# Tuning a nanobody against a Devosia TfoX/Sxy protein

The target, a TfoX/Sxy family protein from an unclassified Devosia: MSMAMQELLDRLDAIIPPSLVYSRKKMFGGTALMVRGHMALWVGKEGNILVRVGKSGLETALQHEGTSLMEMTGRTMGGFVLVSGDVLEDEETLAFWLQTGLASVQILPPK

The starting nanobody: DVQLQASGGGSVQAGGSLRLSCVASQNIFENNVSGWYRQVPGSQRERVALIYYTYIKYAGSVEGRFTISRDNAKNSIYLQMNNLKPEDSAVYYCRALPEGPYWGQGTQVTVSS

Predicted starting complex, target first:
């Protein structure tokens, strides 16, 4: 695990609501925060994150600094945004994206 | 159409205390990153404190002197400000994220030496 990823995961652990039931899952060279079987947030090696925002939240999310679409094989991952590590140094920004990912998963049925 | 109302500002001598209140028209502080900000005319708004569930973070300039708290039953957050200094003088605002189209009106804090 890279130092950037470990530091970001430690910061997230400090912010995560104490009552939240979640797990970590390694995937695609990073670490996903899983809530009720859904990926809420994924932390990359570079200290960036992928955040579930839902398709309806995508346009609004992309108005924020440091956001971009994540593409795989020329396809956009629907309902997710990539957030650059440099904006995540700000604790309010990190907390906001955690809130956003958790809120987006909360409306989904459990798996 | 959530409305935010900040209050509790006023004039106080250096070393004094004030308690700010921010009341929301709906329960938005329980599950949303929220906080207090301040602005001196002609300057950028400065983050003073933020709260999310049990996570709390202060600006270094106020740590140890200010305390943020939340009362979910009253749809409110508070800022207890102790040992006030002239450099704390500003208009104070409250917010919850994501930002809506409505702002709290702010409350003036004036600290005289």
């Amino acid at each position: 695990m890279s130092m950037a990823m470990q530091e970001l995961l430690d910061r997230l652990d400090a912010i995560i609501p104490p009552s939240l039931v979640y797990s970590r899952k390694k995937m695609f060279g990073g670490t996903a925060l899983m809530v009720r079987g859904h990926m809420a947030l994924w932390v990359g090696k570079e200290g960036n994150i992928l955040v579930r925002v839902g398709k309806s939240g995508l346009e609004t999310a992309l108005q924020h600094e440091g956001t971009s679409l994540m593409e795989m094989t020329g396809r956009t991952m629907g309902g997710f945004v990539l957030v650059s590590g440099d904006v995540l140094e700000d604790e309010e920004t990190l907390a906001f994206w955690l809130q956003t990912g958790l809120a987006s998963v909360q409306i989904l049925p459990p798996k | 159409d959530v409305q935010l109302q900040a209050s509790g500002g006023g004039s106080v001598q250096a070393g004094g205390s004030l308690r700010l209140s921010c009341v929301a028209s709906q329960n938005i502080f329980e599950n949303n990153v929220s906080g207090w900000y301040r602005q001196v005319p002609g300057s950028q708004r400065e983050r003073v404190a933020l709260i999310y569930y049990t996570y709390i973070k202060y600006a270094g300039s106020v740590e140890g002197r200010f305390t943020i708290s939340r009362d979910n039953a009253k749809n409110s957050i508070y800022l207890q400000m102790n040992n006030l200094k002239p450099e704390d003088s500003a208009v104070y605002y409250c917010r919850a994220l994501p930002e809506g189209p409505y702002w709290g009106q702010g409350t003036q804090v004036t600290v005289s030496s």

The nanobody sits on a largely helical site. The target offers an acidic cluster (Asp90, Glu91, Glu92), nonpolar surface (Ala14, Ile15, Pro17, Pro18, Ala95, Phe96) and a hydrogen-bonding partner, Gln99.

All structures here are computed, and every effect reflects a prediction model's rating of the interface rather than a measurement. Each round alters the parent sequence, meaning the best nanobody so far. Numbering runs sequentially along each chain, not by an antibody scheme, and the binding loops are called CDR1 to CDR3.

## 1. What does glycine in place of Glu99 do in CDR3?

Result: Predicted binding is much weaker. The nanobody's Glu99 has no steady target contact, yet the variant cannot be docked reliably. The contacts don't explain this, though glycine may loosen the loop.

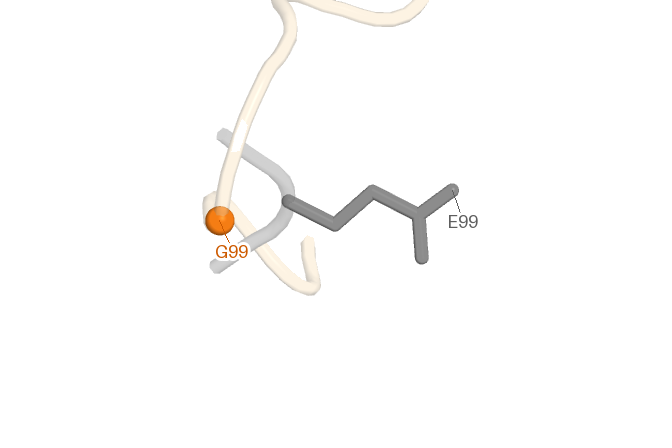
Glycine in place of Glu99, overlaid on the parent's pose, with old side chains gray, new ones orange and target residues blue (none is close enough here). Only one of the repeated predictions is pictured each time, with dashes for its possible hydrogen bonds; the text counts only contacts that most of the models share.

## 2. How about tyrosine in place of Leu97 in CDR3?

Result: The variant ranks far lower. Leu97 rests against the target's Glu92 and Phe96, with a backbone hydrogen bond to Gln99. Tyrosine leaves the binding mode uncertain, perhaps because its rigid ring fits poorly.

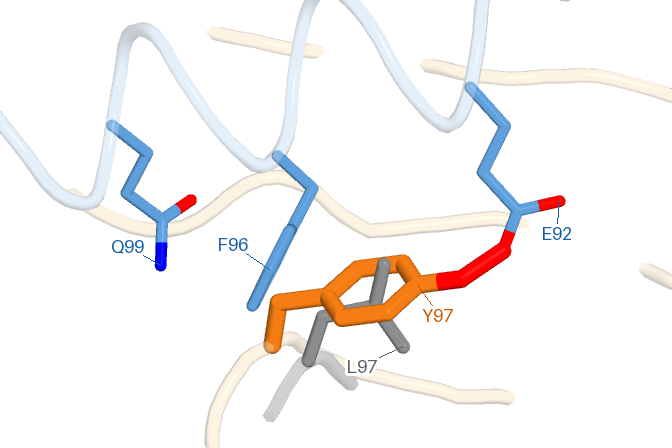
Tyrosine in place of Leu97, with target Glu92, Phe96 and Gln99.

## 3. What if CDR2 has glutamate in place of Tyr53 and isoleucine in place of Tyr55?

Result: The calculation strongly disfavors the pair. Tyr53 covers the target's Pro17, while Tyr55 touches its Ala14 and Ile15 and hydrogen-bonds to its Glu91. No convincing complex emerges without the two rings, and either substitution could be responsible.

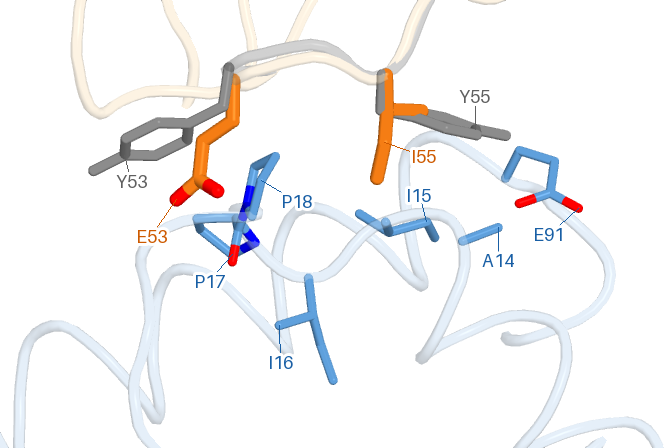
Glu53 and Ile55 overlaid on the parent's pose, with target Ala14, Ile15, Pro17 and Glu91.

## 4. What about histidine in place of Asn31 and valine in place of Pro98?

Result: Predicted binding is stronger, and both enter the parent sequence. In CDR1, histidine only grazes the target's Gln99, as asparagine does. In CDR3, valine gives up proline's faint contact with target Phe96 and Gln99. These contacts neither explain the gain nor show which substitution supplies it.

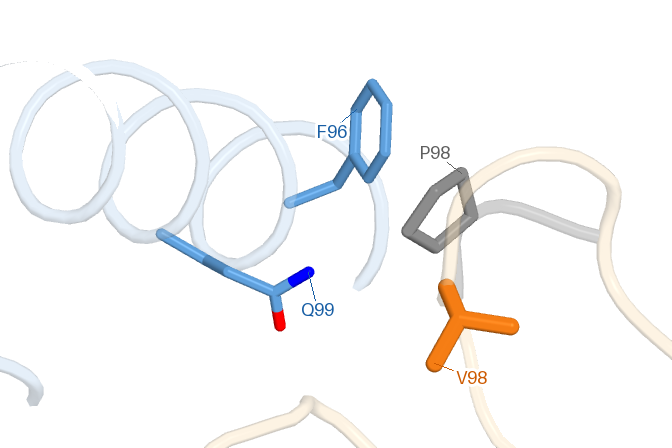
Valine in place of Pro98, with target Phe96 and Gln99.

## 5. How does tryptophan in place of Tyr55 fare in CDR2?

Result: It ranks higher and is carried forward. Tryptophan keeps the contact with target Ile15, trades Ala14 for Ala95, and lies against Glu91 instead of hydrogen-bonding to it. Its broader ring plausibly covers this partly nonpolar patch better.

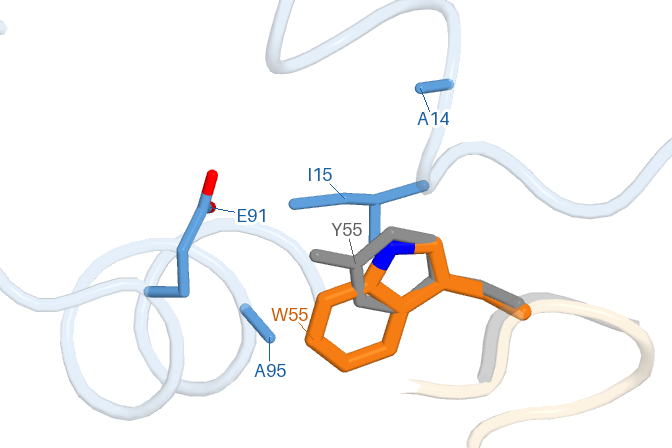
Tryptophan in place of Tyr55, with target Ala14, Ile15, Glu91 and Ala95.

## 6. What follows from arginine in place of Tyr52 and lysine in place of Trp55?

Result: Predicted affinity is far lower. In CDR2, Tyr52 spans the target's Ile15, Pro17 and Gln99, and Trp55 also covers Ile15. The variant has no dependable placement, suggesting that flexible, charged chains replace these rings poorly despite the acids nearby.

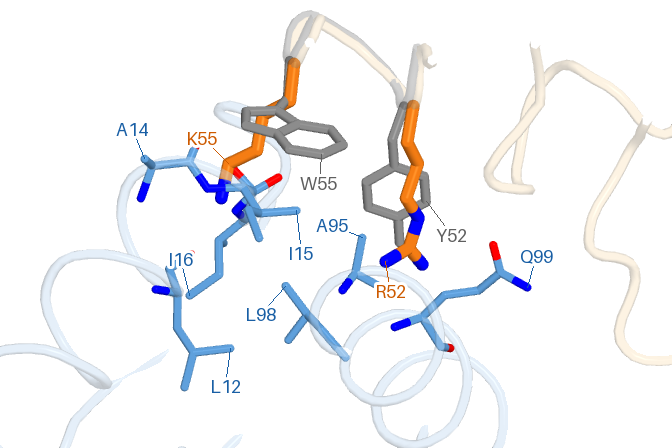
Arg52 and Lys55 overlaid on the parent's pose, with target residues including Ile15, Ala95 and Gln99.

## 7. And asparagine in place of Tyr52, alone?

Result: This is predicted to be severely damaging. The model no longer settles on a complex. Small, polar asparagine probably cannot bridge the target's Ile15, Pro17 and Gln99 as the ring does.

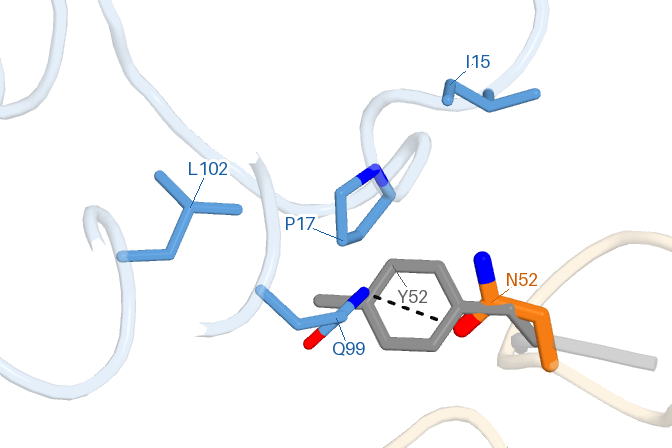
Asparagine in place of Tyr52, with target Ile15, Pro17, Gln99 and Leu102.

## 8. What does arginine in place of Leu97 do in CDR3?

Result: It is predicted to be tolerated, ranking about level, so the parent sequence keeps leucine. Arginine preserves the contact with target Phe96 and the backbone bond to Gln99, and forms a salt bridge with Glu92. Its flexible hydrocarbon stem may mimic leucine where tyrosine cannot.

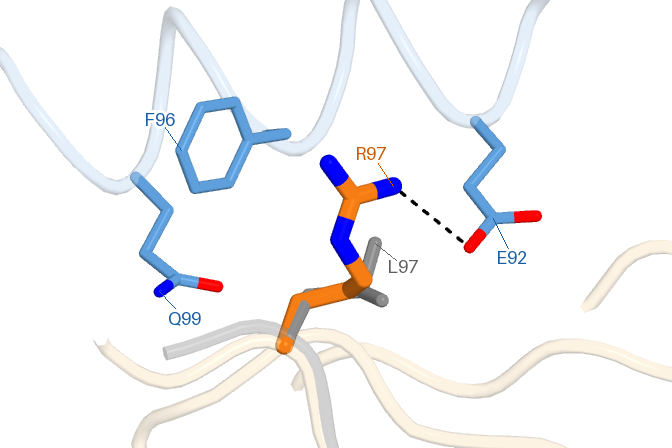
Arginine in place of Leu97, with target Glu92, Phe96 and Gln99.

## 9. What if glutamate in place of Trp55 accompanies arginine in place of Leu97?

Result: The pair ranks far lower, with no reliable docking. Since Arg97 alone is neutral, Glu55 is the likely cause. It removes the ring from the target's Ile15 and Ala95 and would put negative charge beside Glu91.

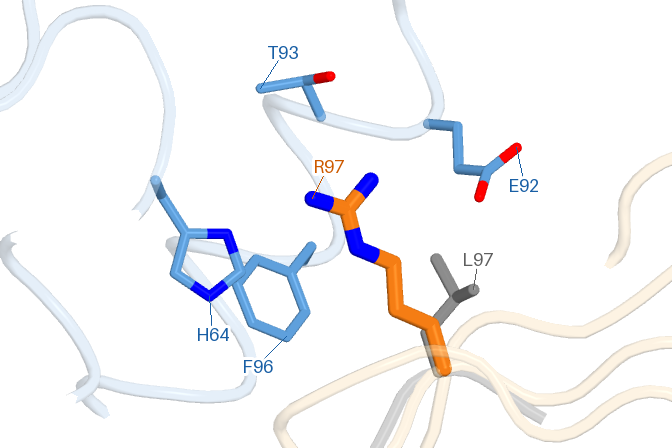
Arginine in place of Leu97, with target His64, Glu92, Thr93 and Phe96.

## 10. How do serine in place of Tyr52 and methionine in place of Tyr53 fare?

Result: Predicted binding is far weaker. Both CDR2 rings that meet the target's Pro17 are gone, and the nanobody's position becomes uncertain. Round 7 suggests that losing Tyr52 could be enough.

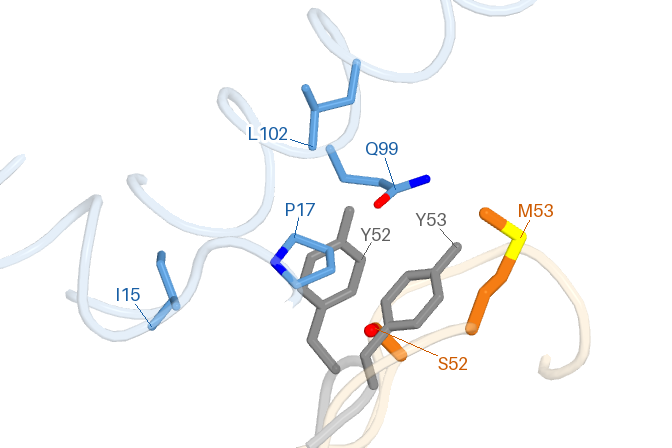
The Ser52 and Met53 substitutions, with target Ile15, Pro17, Gln99 and Leu102.

## 11. What about glutamine in place of Asn32 and leucine in place of Tyr52?

Result: The combination is heavily disfavored by the calculation. In CDR1, Gln32 still hydrogen-bonds to target Gln99 but no longer nestles against it. Leu52 retains target Ile15 and Gln99 while exchanging Pro17 for Ala95.

Elsewhere, the nanobody's Val33 and Tyr53 gain target Phe96 and Leu102 respectively, while its Tyr37 and Thr54 lose packing against Glu92 and Pro18. The interface seems to shift, and neither substitution can be singled out.

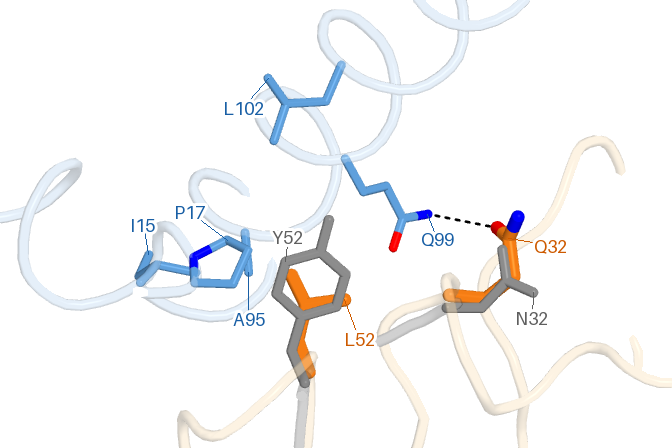
The Gln32 and Leu52 substitutions, with target Ile15, Pro17, Ala95 and Gln99.

## 12. What happens with proline in place of Val33 in CDR1?

Result: Predicted affinity is much lower. Val33 sits against the target's Ala95 and Gln99, with a backbone hydrogen bond to the latter. Proline lacks an amide hydrogen and constrains the backbone, which may explain why no clear complex is found.

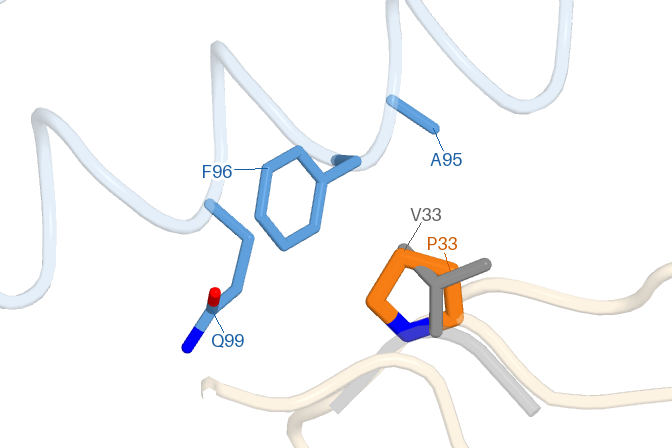
Proline in place of Val33, with target Ala95, Phe96 and Gln99.

## 13. What if CDR2 has asparagine in place of Tyr53 and valine in place of Thr54?

Result: The design ranks lower. The two positions still touch the target's Pro17 and Pro18 respectively, so the contacts give no clear reason. Asparagine may cover proline less well than an aromatic ring.

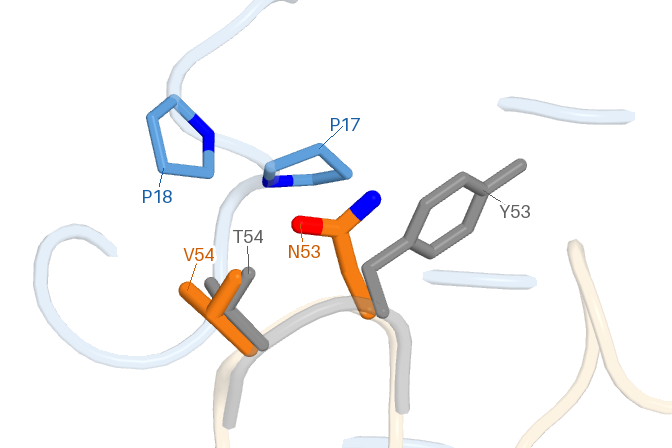
The Asn53 and Val54 substitutions, with target Pro17 and Pro18.

## 14. How does isoleucine in place of Val33 fare in CDR1?

Result: It is predicted to be highly damaging. Isoleucine keeps valine's contacts and adds target Phe96, but the neighboring nanobody residue Asn32 loses both its packing and its hydrogen bond with Gln99. One extra carbon appears sufficient to displace it.

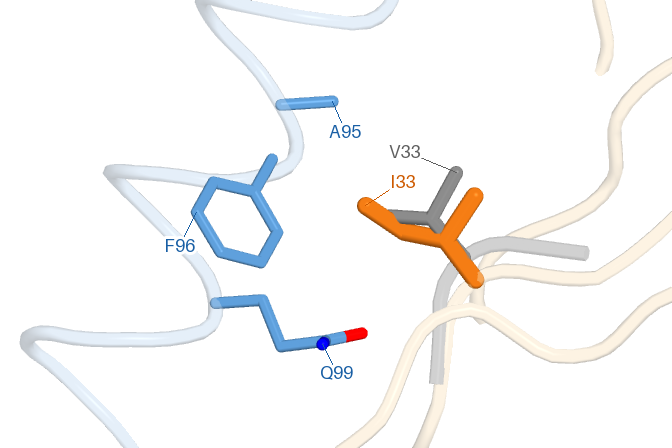
Isoleucine in place of Val33, with target Ala95, Phe96 and Gln99.

## 15. What about valine in place of Thr54 and tyrosine in place of Trp55?

Result: Predicted binding is weaker. Valine maintains CDR2's contact with target Pro18, while tyrosine meets Ala14 and Ile15 without tryptophan's reach to Glu91 and Ala95. That agrees with round 5, although valine may contribute.

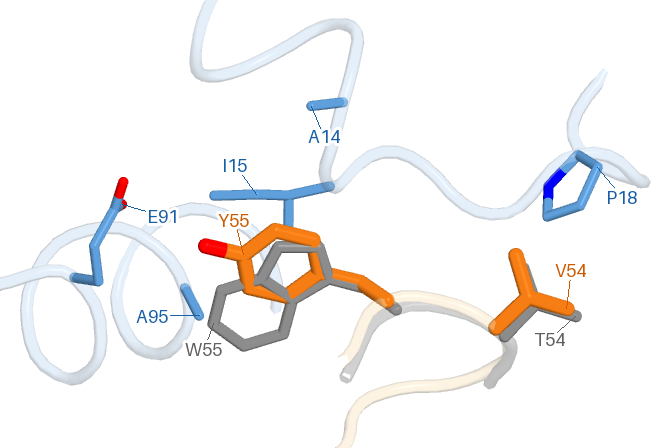
The Val54 and Tyr55 substitutions, with target Ala14, Ile15, Pro18, Glu91 and Ala95.

## 16. What if CDR3 has glycine in place of Glu99 and leucine in place of Gly100?

Result: The pair is favored by the calculation and joins the parent sequence. Beforehand, Glu99 touches target Thr60 and Gly100 has no steady partner. Now Gly99 makes a backbone hydrogen bond to target His64, and Leu100 lies against Thr60, Gln63 and His64, though the nanobody's Tyr37 loses its packing against Glu92.

Glycine alone ranks far lower in round 1, on an earlier parent. Its flexibility may pay off only when leucine anchors the loop.

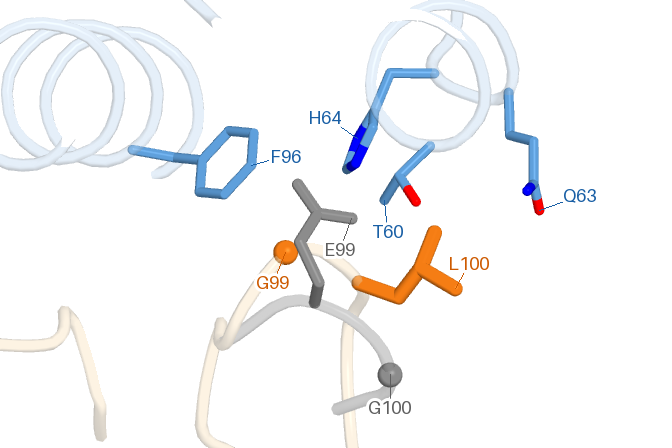
The Gly99 and Leu100 substitutions, with target Thr60, Gln63, His64 and Phe96.

## 17. What does asparagine in place of Arg95 do in CDR3?

Result: Predicted affinity is far lower. The parent's Arg95 forms a salt bridge with target Glu92, whereas short, neutral asparagine finds no lasting contact. Leu100 also loses target Gln63, so the bridge may help position the loop.

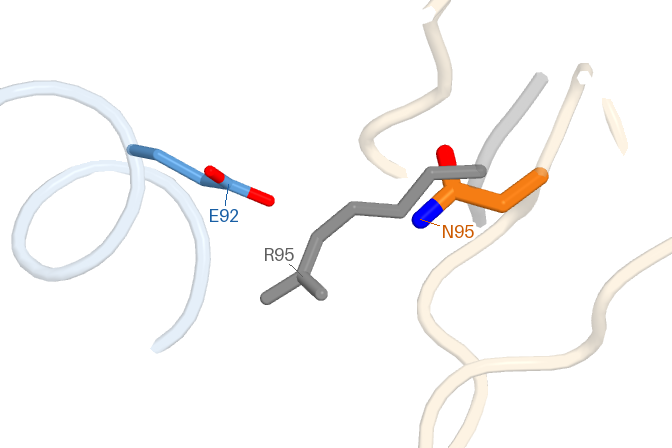
Asparagine in place of Arg95, with target Glu92.

## What this target wants from a binder

The best design comes from round 16 and ranks far above the start, carrying His31, Trp55, Val98, Gly99 and Leu100.

Its sequence: DVQLQASGGGSVQAGGSLRLSCVASQNIFEHNVSGWYRQVPGSQRERVALIYYTWIKYAGSVEGRFTISRDNAKNSIYLQMNNLKPEDSAVYYCRALVGLPYWGQGTQVTVSS

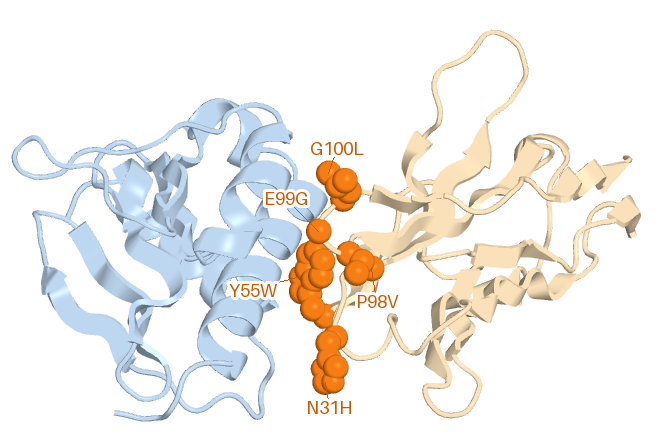
The final complex, with the target pale blue, the nanobody pale orange and side chains that differ from the start as orange spheres.

The predictions favor an aromatic CDR2 over the target's Ile15 and Pro17: tyrosine at 52, tryptophan at 55 and, less certainly, tyrosine at 53. In CDR1 they favor compact Val33 beside Asn32, both hydrogen-bonded to target Gln99.

Opposite the acidic cluster, the preferred model has positive charge. Arg95 pairs with target Glu92, and the untested framework residue Arg47 pairs with Asp90 and Glu92. In CDR3, position 97 accepts leucine or arginine against target Phe96, while Gly99 and Leu100 together extend the interface to Gln63 and His64.

The calculations argue against stripping CDR2 of its rings, placing an acid at 55 or tyrosine at 97, using proline or isoleucine at 33, and removing the charge at 95.